Biochemist: The target is a putative metal-binding domain-containing protein from Oxalobacteraceae, possibly just one domain of it: MMLRKLSSALAAIFARSAAANPKIACFHCGERVRQKRVVQVVFDGVCRDVCCHGCAAILSTVEQLGQSKQYLAQKQQLD

The starting binder is an antibody Fv: VH: QVQLVQSGAEVKKPGASVKVSCKASGYNFRVYTIGWFRQAPGQGLEWIGDILIVVGHPNYNEIFKGKATMTADTSTNTAYMELSSLRSEDTAVYYCSRSLYDDPPEYWGQGTLVTVSS VL: DIQMTQRPDSLSASVGDRVTMSCKSSQSLYSSTYGKNRLTWYQQKPGQPPKLLIYWASTRASGVPDRFSGSGSGTDFTFTISSLQPEDIATYYCQNNRPGSYTFGQGTKVEIK

Here is the predicted structure of the unmutated complex.
Amino acid sequence: MMLRKLSSALAAIFARSAAANPKIACFHCGERVRQKRVVQVVFDGVCRDVCCHGCAAILSTVEQLGQSKQYLAQKQQLD
Amino acid sequence: QVQLVQSGAEVKKPGASVKVSCKASGYNFRVYTIGWFRQAPGQGLEWIGDILIVVGHPNYNEIFKGKATMTADTSTNTAYMELSSLRSEDTAVYYCSRSLYDDPPEYWGQGTLVTVSS
Amino acid sequence: DIQMTQRPDSLSASVGDRVTMSCKSSQSLYSSTYGKNRLTWYQQKPGQPPKLLIYWASTRASGVPDRFSGSGSGTDFTFTISSLQPEDIATYYCQNNRPGSYTFGQGTKVEIK
């Protein structure tokens, strides 16, 4: 009885924690990170979530090169 | 595990060209940048340039513009660096490396010795 | 271009000694965007590619022992091995990691007495 009550309480705590700070996939590299730790970058007119400034810099560079549509087309083929 | 395997040693005469390959495995090749460096005997490292694989866009050290050409083939997960108009001063070990654009390289190829002699 | 100067060119020390070397850049490596300095330290043994040890001046790379540390800011940086081990015989390079620059110091060779 005691163990099942603790297990249920722990499960509820974990569910609330996951809902408050879910993991999301980096738009560029696919690495999953907590939502509060993401870096945001506008790419092709849309705010994209990435895992780090390195991935943000890659997206910004692709856009500066005028190749955002090529990037998106290739990404769709690989997904 | 991440691996970068480079082509074998080359011996060239002045004025020739050399093309060094770097075959990547163990990760998503398109996601990262491949950088190229060289190290002359008894000396430190020198950056040649890097290539943004996802769109095939190279960035060259100004010293190497017109001399180095970097390309990539995503169907074979292989990056290439060609050096033209070779001189004896181009004798070095050439390295490829993997990094995210803004990060230092953490994985390196084994190196390719290019010897330029008469 | 940013020049990187390391001192000393070489040093010799006993196992267990604290080893310190310096790296100076001709321009500041501070990034206001990241609040950190774009300075990297590598270890290189003969016949091997460089191994990343320290980045952002003081952050150890994954799997690097805590005897290796980096410090400094702006133009003046220090790399320290707190207790030299036999496997630490190598040449150590600092690198300016500013985009488009990526210049290296000439290296500091570390030997065991």

Where do they meet?

Structural biologist: Every structure and binding effect here is a model's prediction, not an experimental finding. Numbering is sequential along each chain, rather than by an antibody scheme.

The site is mostly helical. In CDR-H2, VH Leu52, Val54, Val55 and His57 cover target Ile58, Thr61, Val62, Leu65, Gln67 and Tyr71. In CDR-H3, VH Leu100 and Tyr101 meet target Cys55, Ala57 and Ile58. CDR-H1 reaches target His28, Cys29 and Leu78, and CDR-L1 touches target His53.

Biochemist: What does VH Asp102Met do?

Structural biologist: This CDR-H3 aspartate only grazes target Gly54. Predicted binding is essentially unchanged, so the start remains the running best. Methionine rests against target Ala57, apparently adding little.

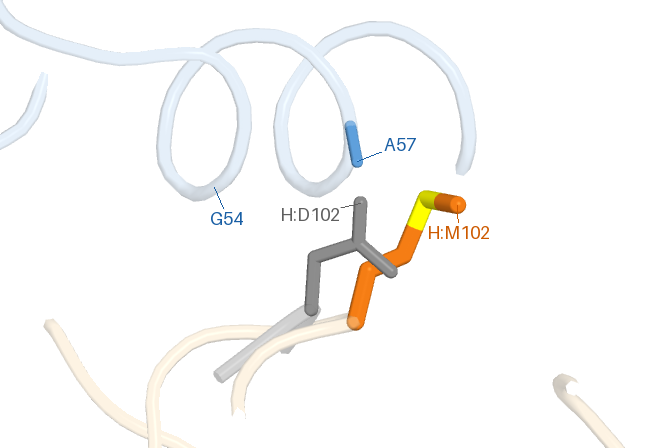
VH Asp102Met is shown near target Gly54 and Ala57, with the old side chain gray, the new one orange and target residues blue. The close-ups each come from a single predicted structure, whose polar contacts are dashed; a bond that most other predictions lack is treated as absent in the text.

Biochemist: And VH Pro105Leu?

Structural biologist: The proline, also in CDR-H3, makes no consistent target contact. This candidate is predicted to bind more tightly and becomes the running best. Leucine makes none either, so contacts don't explain the gain; removing proline's backbone restraint may help the loop settle.

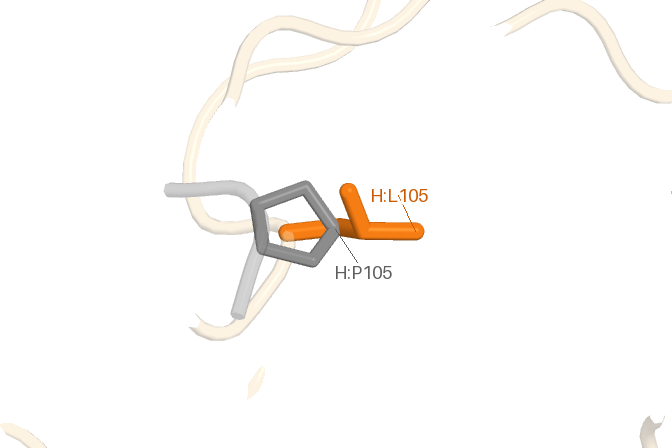
VH Pro105Leu is shown with no target residue close enough to draw.

Biochemist: What about VH Asp102Ile?

Structural biologist: In the running best, the aspartate has no steady partner on the target. The predicted effect is negative, and aspartate stays. Isoleucine contacts target His53 and Gly54, and VH Tyr101 gains target Thr61, but VH Val55 loses target Val62 and VH Leu100 loses target Cys55. Since methionine is tolerated, branching near the backbone may be the difficulty.

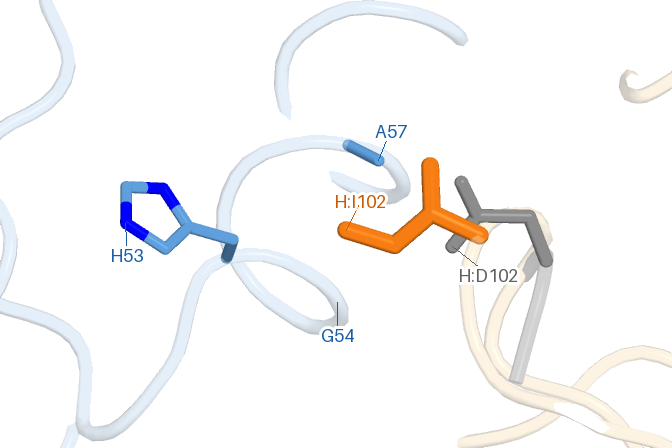
VH Asp102Ile is shown with target His53, Gly54 and Ala57.

Biochemist: How does VH Val54Pro fare?

Structural biologist: This CDR-H2 valine lies against target Tyr71. By the model, the candidate is more likely to bind, making it the running best. Proline keeps that contact and adds target His28, while VH Val55 gains a backbone hydrogen bond to target Gln70. The compact ring plausibly fits between the aromatic side chains while holding the loop in a useful shape.

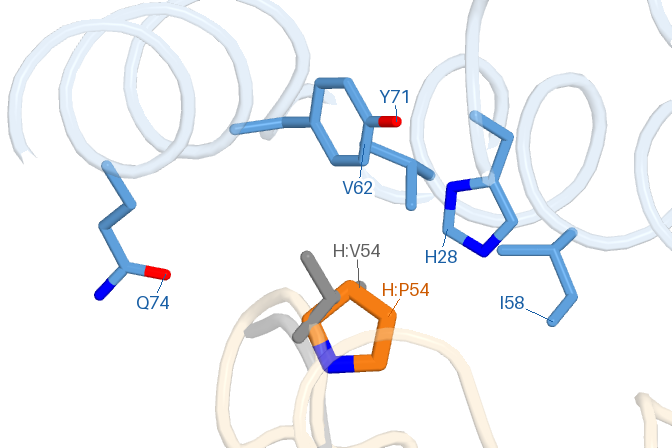
VH Val54Pro is shown with target His28, Ile58, Val62, Tyr71 and Gln74.

Biochemist: What happens with VH Leu52Tyr/His57Asn?

Structural biologist: The leucine touches target Ile58, and the histidine target Leu65. Predicted binding is far weaker, so neither mutation is kept. The model cannot place the antibody reliably. Tyrosine may crowd this aliphatic patch, though the pair doesn't separate the two effects.

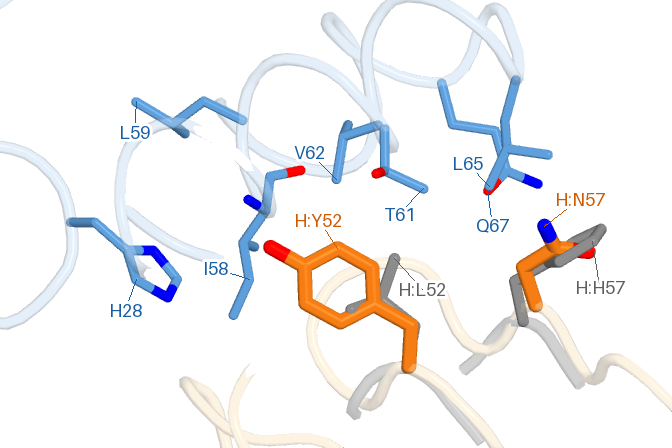
VH Leu52Tyr/His57Asn is laid onto the earlier design's pose, near target Ile58, Thr61, Val62, Leu65 and Gln67.

Biochemist: And on the light chain, VL Tyr34Ile?

Structural biologist: This CDR-L1 tyrosine leans on target His53. The predicted effect is neutral, and tyrosine stays. Isoleucine touches the same histidine, suggesting the contact doesn't require an aromatic ring.

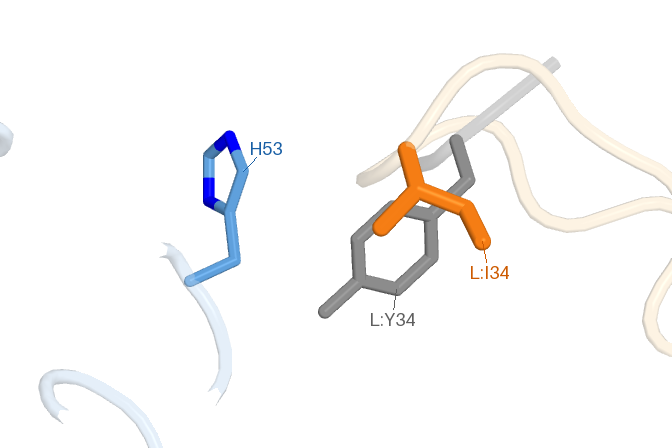
VL Tyr34Ile is shown beside target His53.

Biochemist: What about VH Val55Ile/VL Tyr34Trp?

Structural biologist: The valine now sits among target Val62, Gln67, Gln70 and Tyr71, with its backbone hydrogen bond to Gln70; the tyrosine meets target His53. This candidate is predicted to bind more weakly and is dropped. All those contacts persist, so they don't explain the decline. Extra bulk at either position could be responsible.

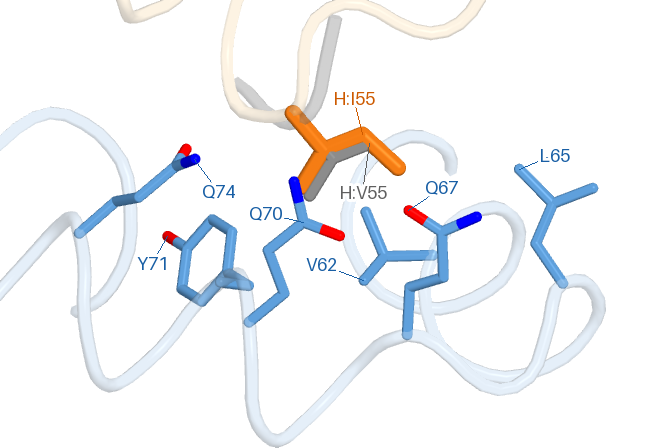
VH Val55Ile is shown with target Val62, Leu65, Gln67, Gln70, Tyr71 and Gln74.

Biochemist: What comes of VH Arg30Thr/Pro54Ser?

Structural biologist: The CDR-H1 arginine lies against target Leu78, and the proline against target His28 and Tyr71. The model makes binding much less likely, so the running best stands. No dependable arrangement emerges. Serine may loosen CDR-H2, or threonine may be too short to reach target Leu78, but neither can be singled out.

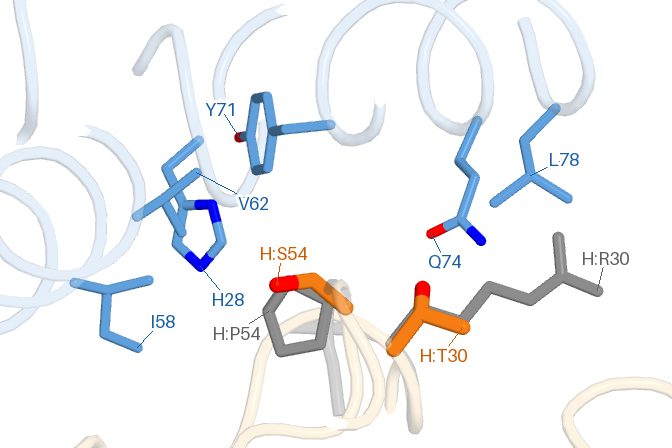
VH Arg30Thr/Pro54Ser is laid onto the earlier design's pose, near target His28, Tyr71, Gln74 and Leu78.

Biochemist: How does VH Asp102Ile behave with VH Pro54 present?

Structural biologist: The aspartate still lacks a lasting target contact. Again the predicted effect is negative, and the mutation is left out. Isoleucine reaches target His53 and Gly54, VH Leu52 gains target Val62, and VH His57 hydrogen-bonds to target Gln67. Yet VH Leu100 again loses target Cys55, perhaps a sign that the branched residue displaces CDR-H3.

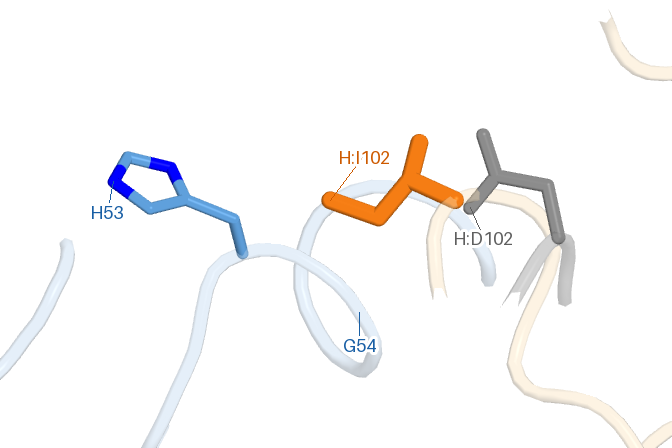
VH Asp102Ile is shown beside target His53 and Gly54.

Biochemist: And VL Thr33Ser?

Structural biologist: This CDR-L1 threonine doesn't consistently touch the target. Modelled binding is about the same, so threonine remains. Serine finds no steady partner either, which probably makes the missing methyl unimportant. VH Val31 loses its packing against target His28 without evident cost.

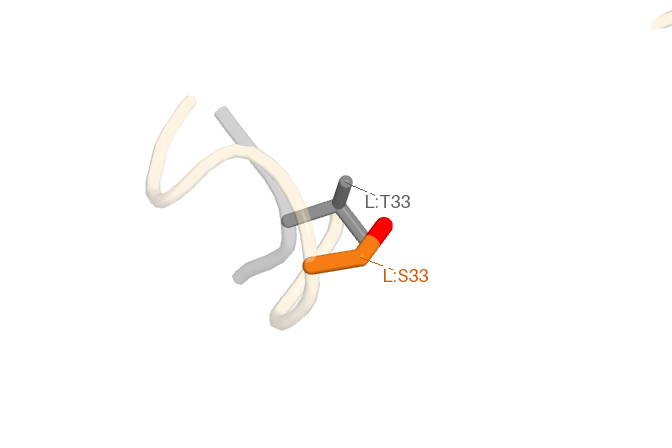
VL Thr33Ser is shown with no target residue near enough to draw.

Biochemist: What does VH Pro54Lys do?

Structural biologist: The proline nestles against target His28 and Tyr71. The predicted effect is strongly negative, and proline stays. The complex is too uncertain to assign contacts. A flexible, charged side chain probably sacrifices both the loop restraint and the compact fit.

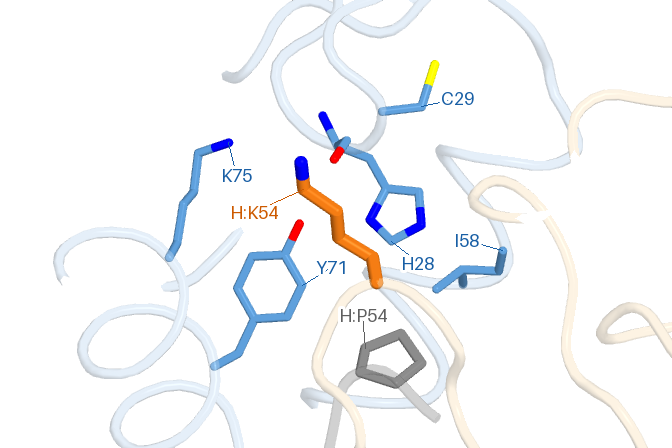
VH Pro54Lys is laid onto the earlier design's pose, near target His28, Cys29, Ile58, Tyr71 and Lys75.

Biochemist: And VH Pro54Trp?

Structural biologist: It replaces the same ring against target His28 and Tyr71. Weaker binding is predicted, so it isn't kept. Tryptophan retains both partners, reaches target Lys75 and Leu78, and hydrogen-bonds to target Gln74. However, VH Val55 loses its backbone bond to target Gln70 and its contact with target Tyr71. The loop's seating seems to matter more than added surface.

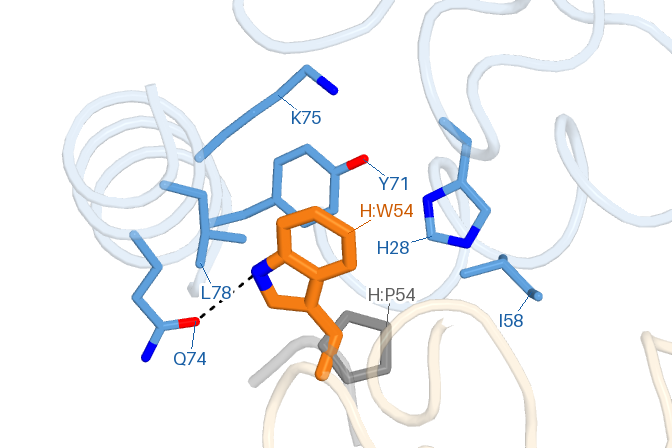
VH Pro54Trp is shown with target His28, Ile58, Tyr71, Gln74, Lys75 and Leu78.

Biochemist: What about VH Val31Ser?

Structural biologist: This CDR-H1 valine touches target loop residues His28 and Cys29, with a backbone hydrogen bond to the histidine. The candidate is less likely to bind, by the model, and valine stays. Serine preserves those contacts, so they offer no explanation; a smaller, polar side chain may simply cover the loop less well.

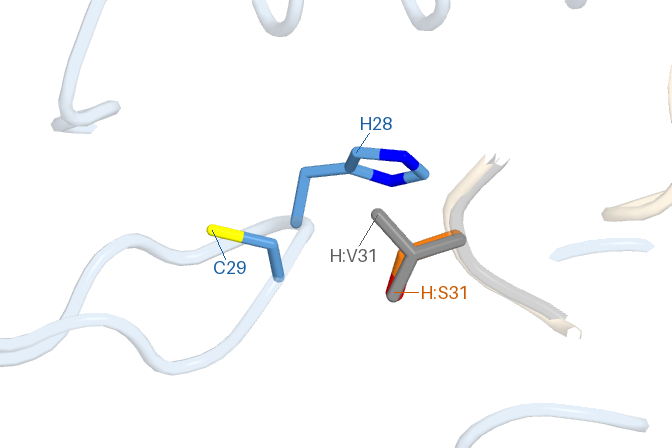
VH Val31Ser is shown beside target His28 and Cys29.

Biochemist: How does VH His57Thr/Leu100Asn fare?

Structural biologist: The histidine contacts target Leu65, and the leucine target Gly54, Cys55 and Ile58. Tighter binding is predicted, and this becomes the running best. Threonine keeps target Leu65 and hydrogen-bonds to target Gln67; asparagine keeps target Gly54 and Ile58 but gives up Cys55. VH Leu52 also gains target Val62, and VH Asp102 gains target His53. The new hydrogen bond or a closer fit may help, but the credit belongs to the pair.

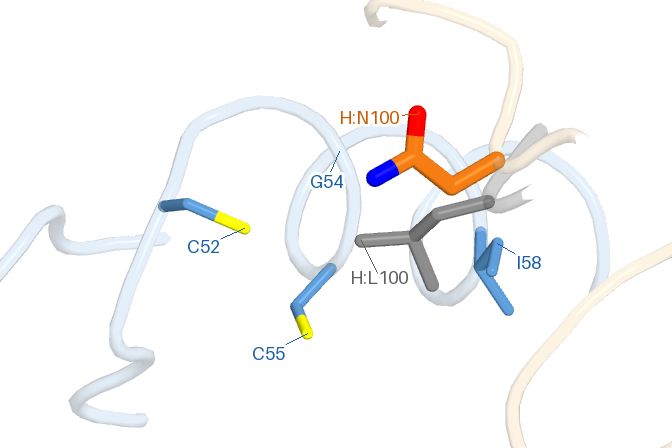
VH Leu100Asn is shown with target Cys52, Gly54, Cys55 and Ile58.

Biochemist: What happens with VH Leu52Phe?

Structural biologist: The leucine now rests on target Ile58 and Val62. Binding becomes far less likely in the model, so leucine is retained. There is no trustworthy placement to inspect. As with the earlier tyrosine, a rigid aromatic ring may be too bulky against this helix.

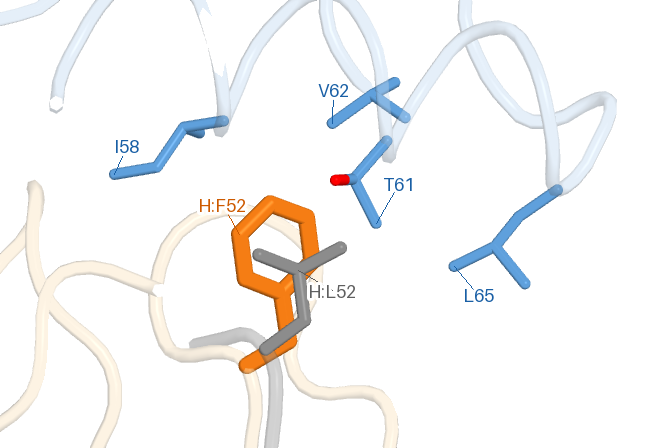
VH Leu52Phe is laid onto the earlier design's pose, near target Ile58, Thr61, Val62 and Leu65.

Biochemist: And VH Tyr101Val?

Structural biologist: This CDR-H3 tyrosine spans target Ala57, Ile58 and Thr61. The candidate is predicted to bind much more weakly and is set aside. Valine reaches only target Ala57, while VH Leu52 loses target Ile58 and VH Asp102 loses target His53. The broad ring probably covers the helix and steadies neighboring contacts.

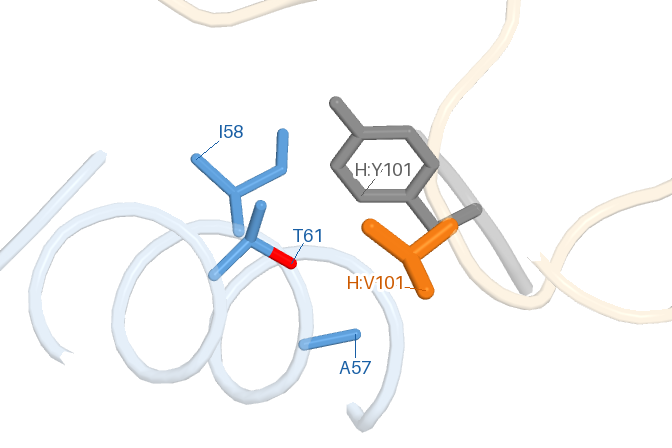
VH Tyr101Val is shown with target Ala57, Ile58 and Thr61.

Biochemist: Which design is best overall?

Structural biologist: The one carrying VH Val54Pro/His57Thr/Leu100Asn/Pro105Leu. It is predicted to bind far more tightly than the start, with a confidently modelled interface. Its sequence is: VH: QVQLVQSGAEVKKPGASVKVSCKASGYNFRVYTIGWFRQAPGQGLEWIGDILIPVGTPNYNEIFKGKATMTADTSTNTAYMELSSLRSEDTAVYYCSRSNYDDPLEYWGQGTLVTVSS VL: DIQMTQRPDSLSASVGDRVTMSCKSSQSLYSSTYGKNRLTWYQQKPGQPPKLLIYWASTRASGVPDRFSGSGSGTDFTFTISSLQPEDIATYYCQNNRPGSYTFGQGTKVEIK

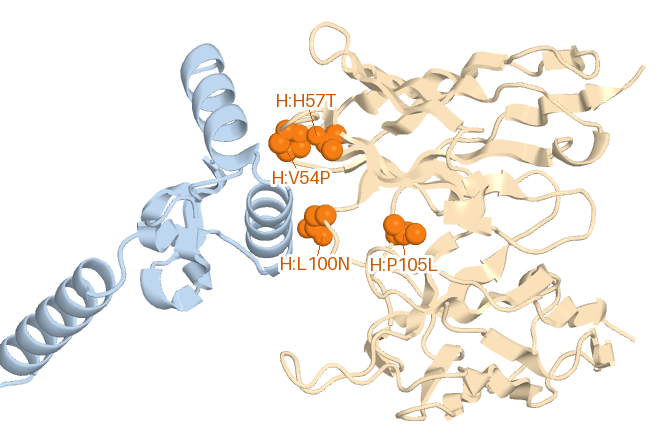
The whole final complex is shown with the target pale blue, the binder pale orange and side chains that differ from the start as orange spheres.

Biochemist: So what does this target want from a binder?

Structural biologist: The predictions favor a compact CDR-H2 against the helical surface: aliphatic VH Leu52 on target Ile58 and Val62, rigid VH Pro54 against target His28 and Tyr71, and VH Val55 with its backbone bond to target Gln70. They also favor a broad ring at VH Tyr101 over target Ala57, Ile58 and Thr61, and nonpolar VH Val31 at target His28 and Cys29. Polar VH Thr57 and Asn100 are favored together, and VH Leu105 seems to help indirectly. VH Arg30 covers target Leu78, though its own contribution is untested, while tyrosine or isoleucine serves at VL position 34 against target His53.

The predictions argue against aromatic rings at VH position 52, lysine or tryptophan at VH 54, serine at VH 31, valine at VH 101 and isoleucine at VH 102. Preserving the fit of the loops appears more valuable here than adding contacts with larger side chains.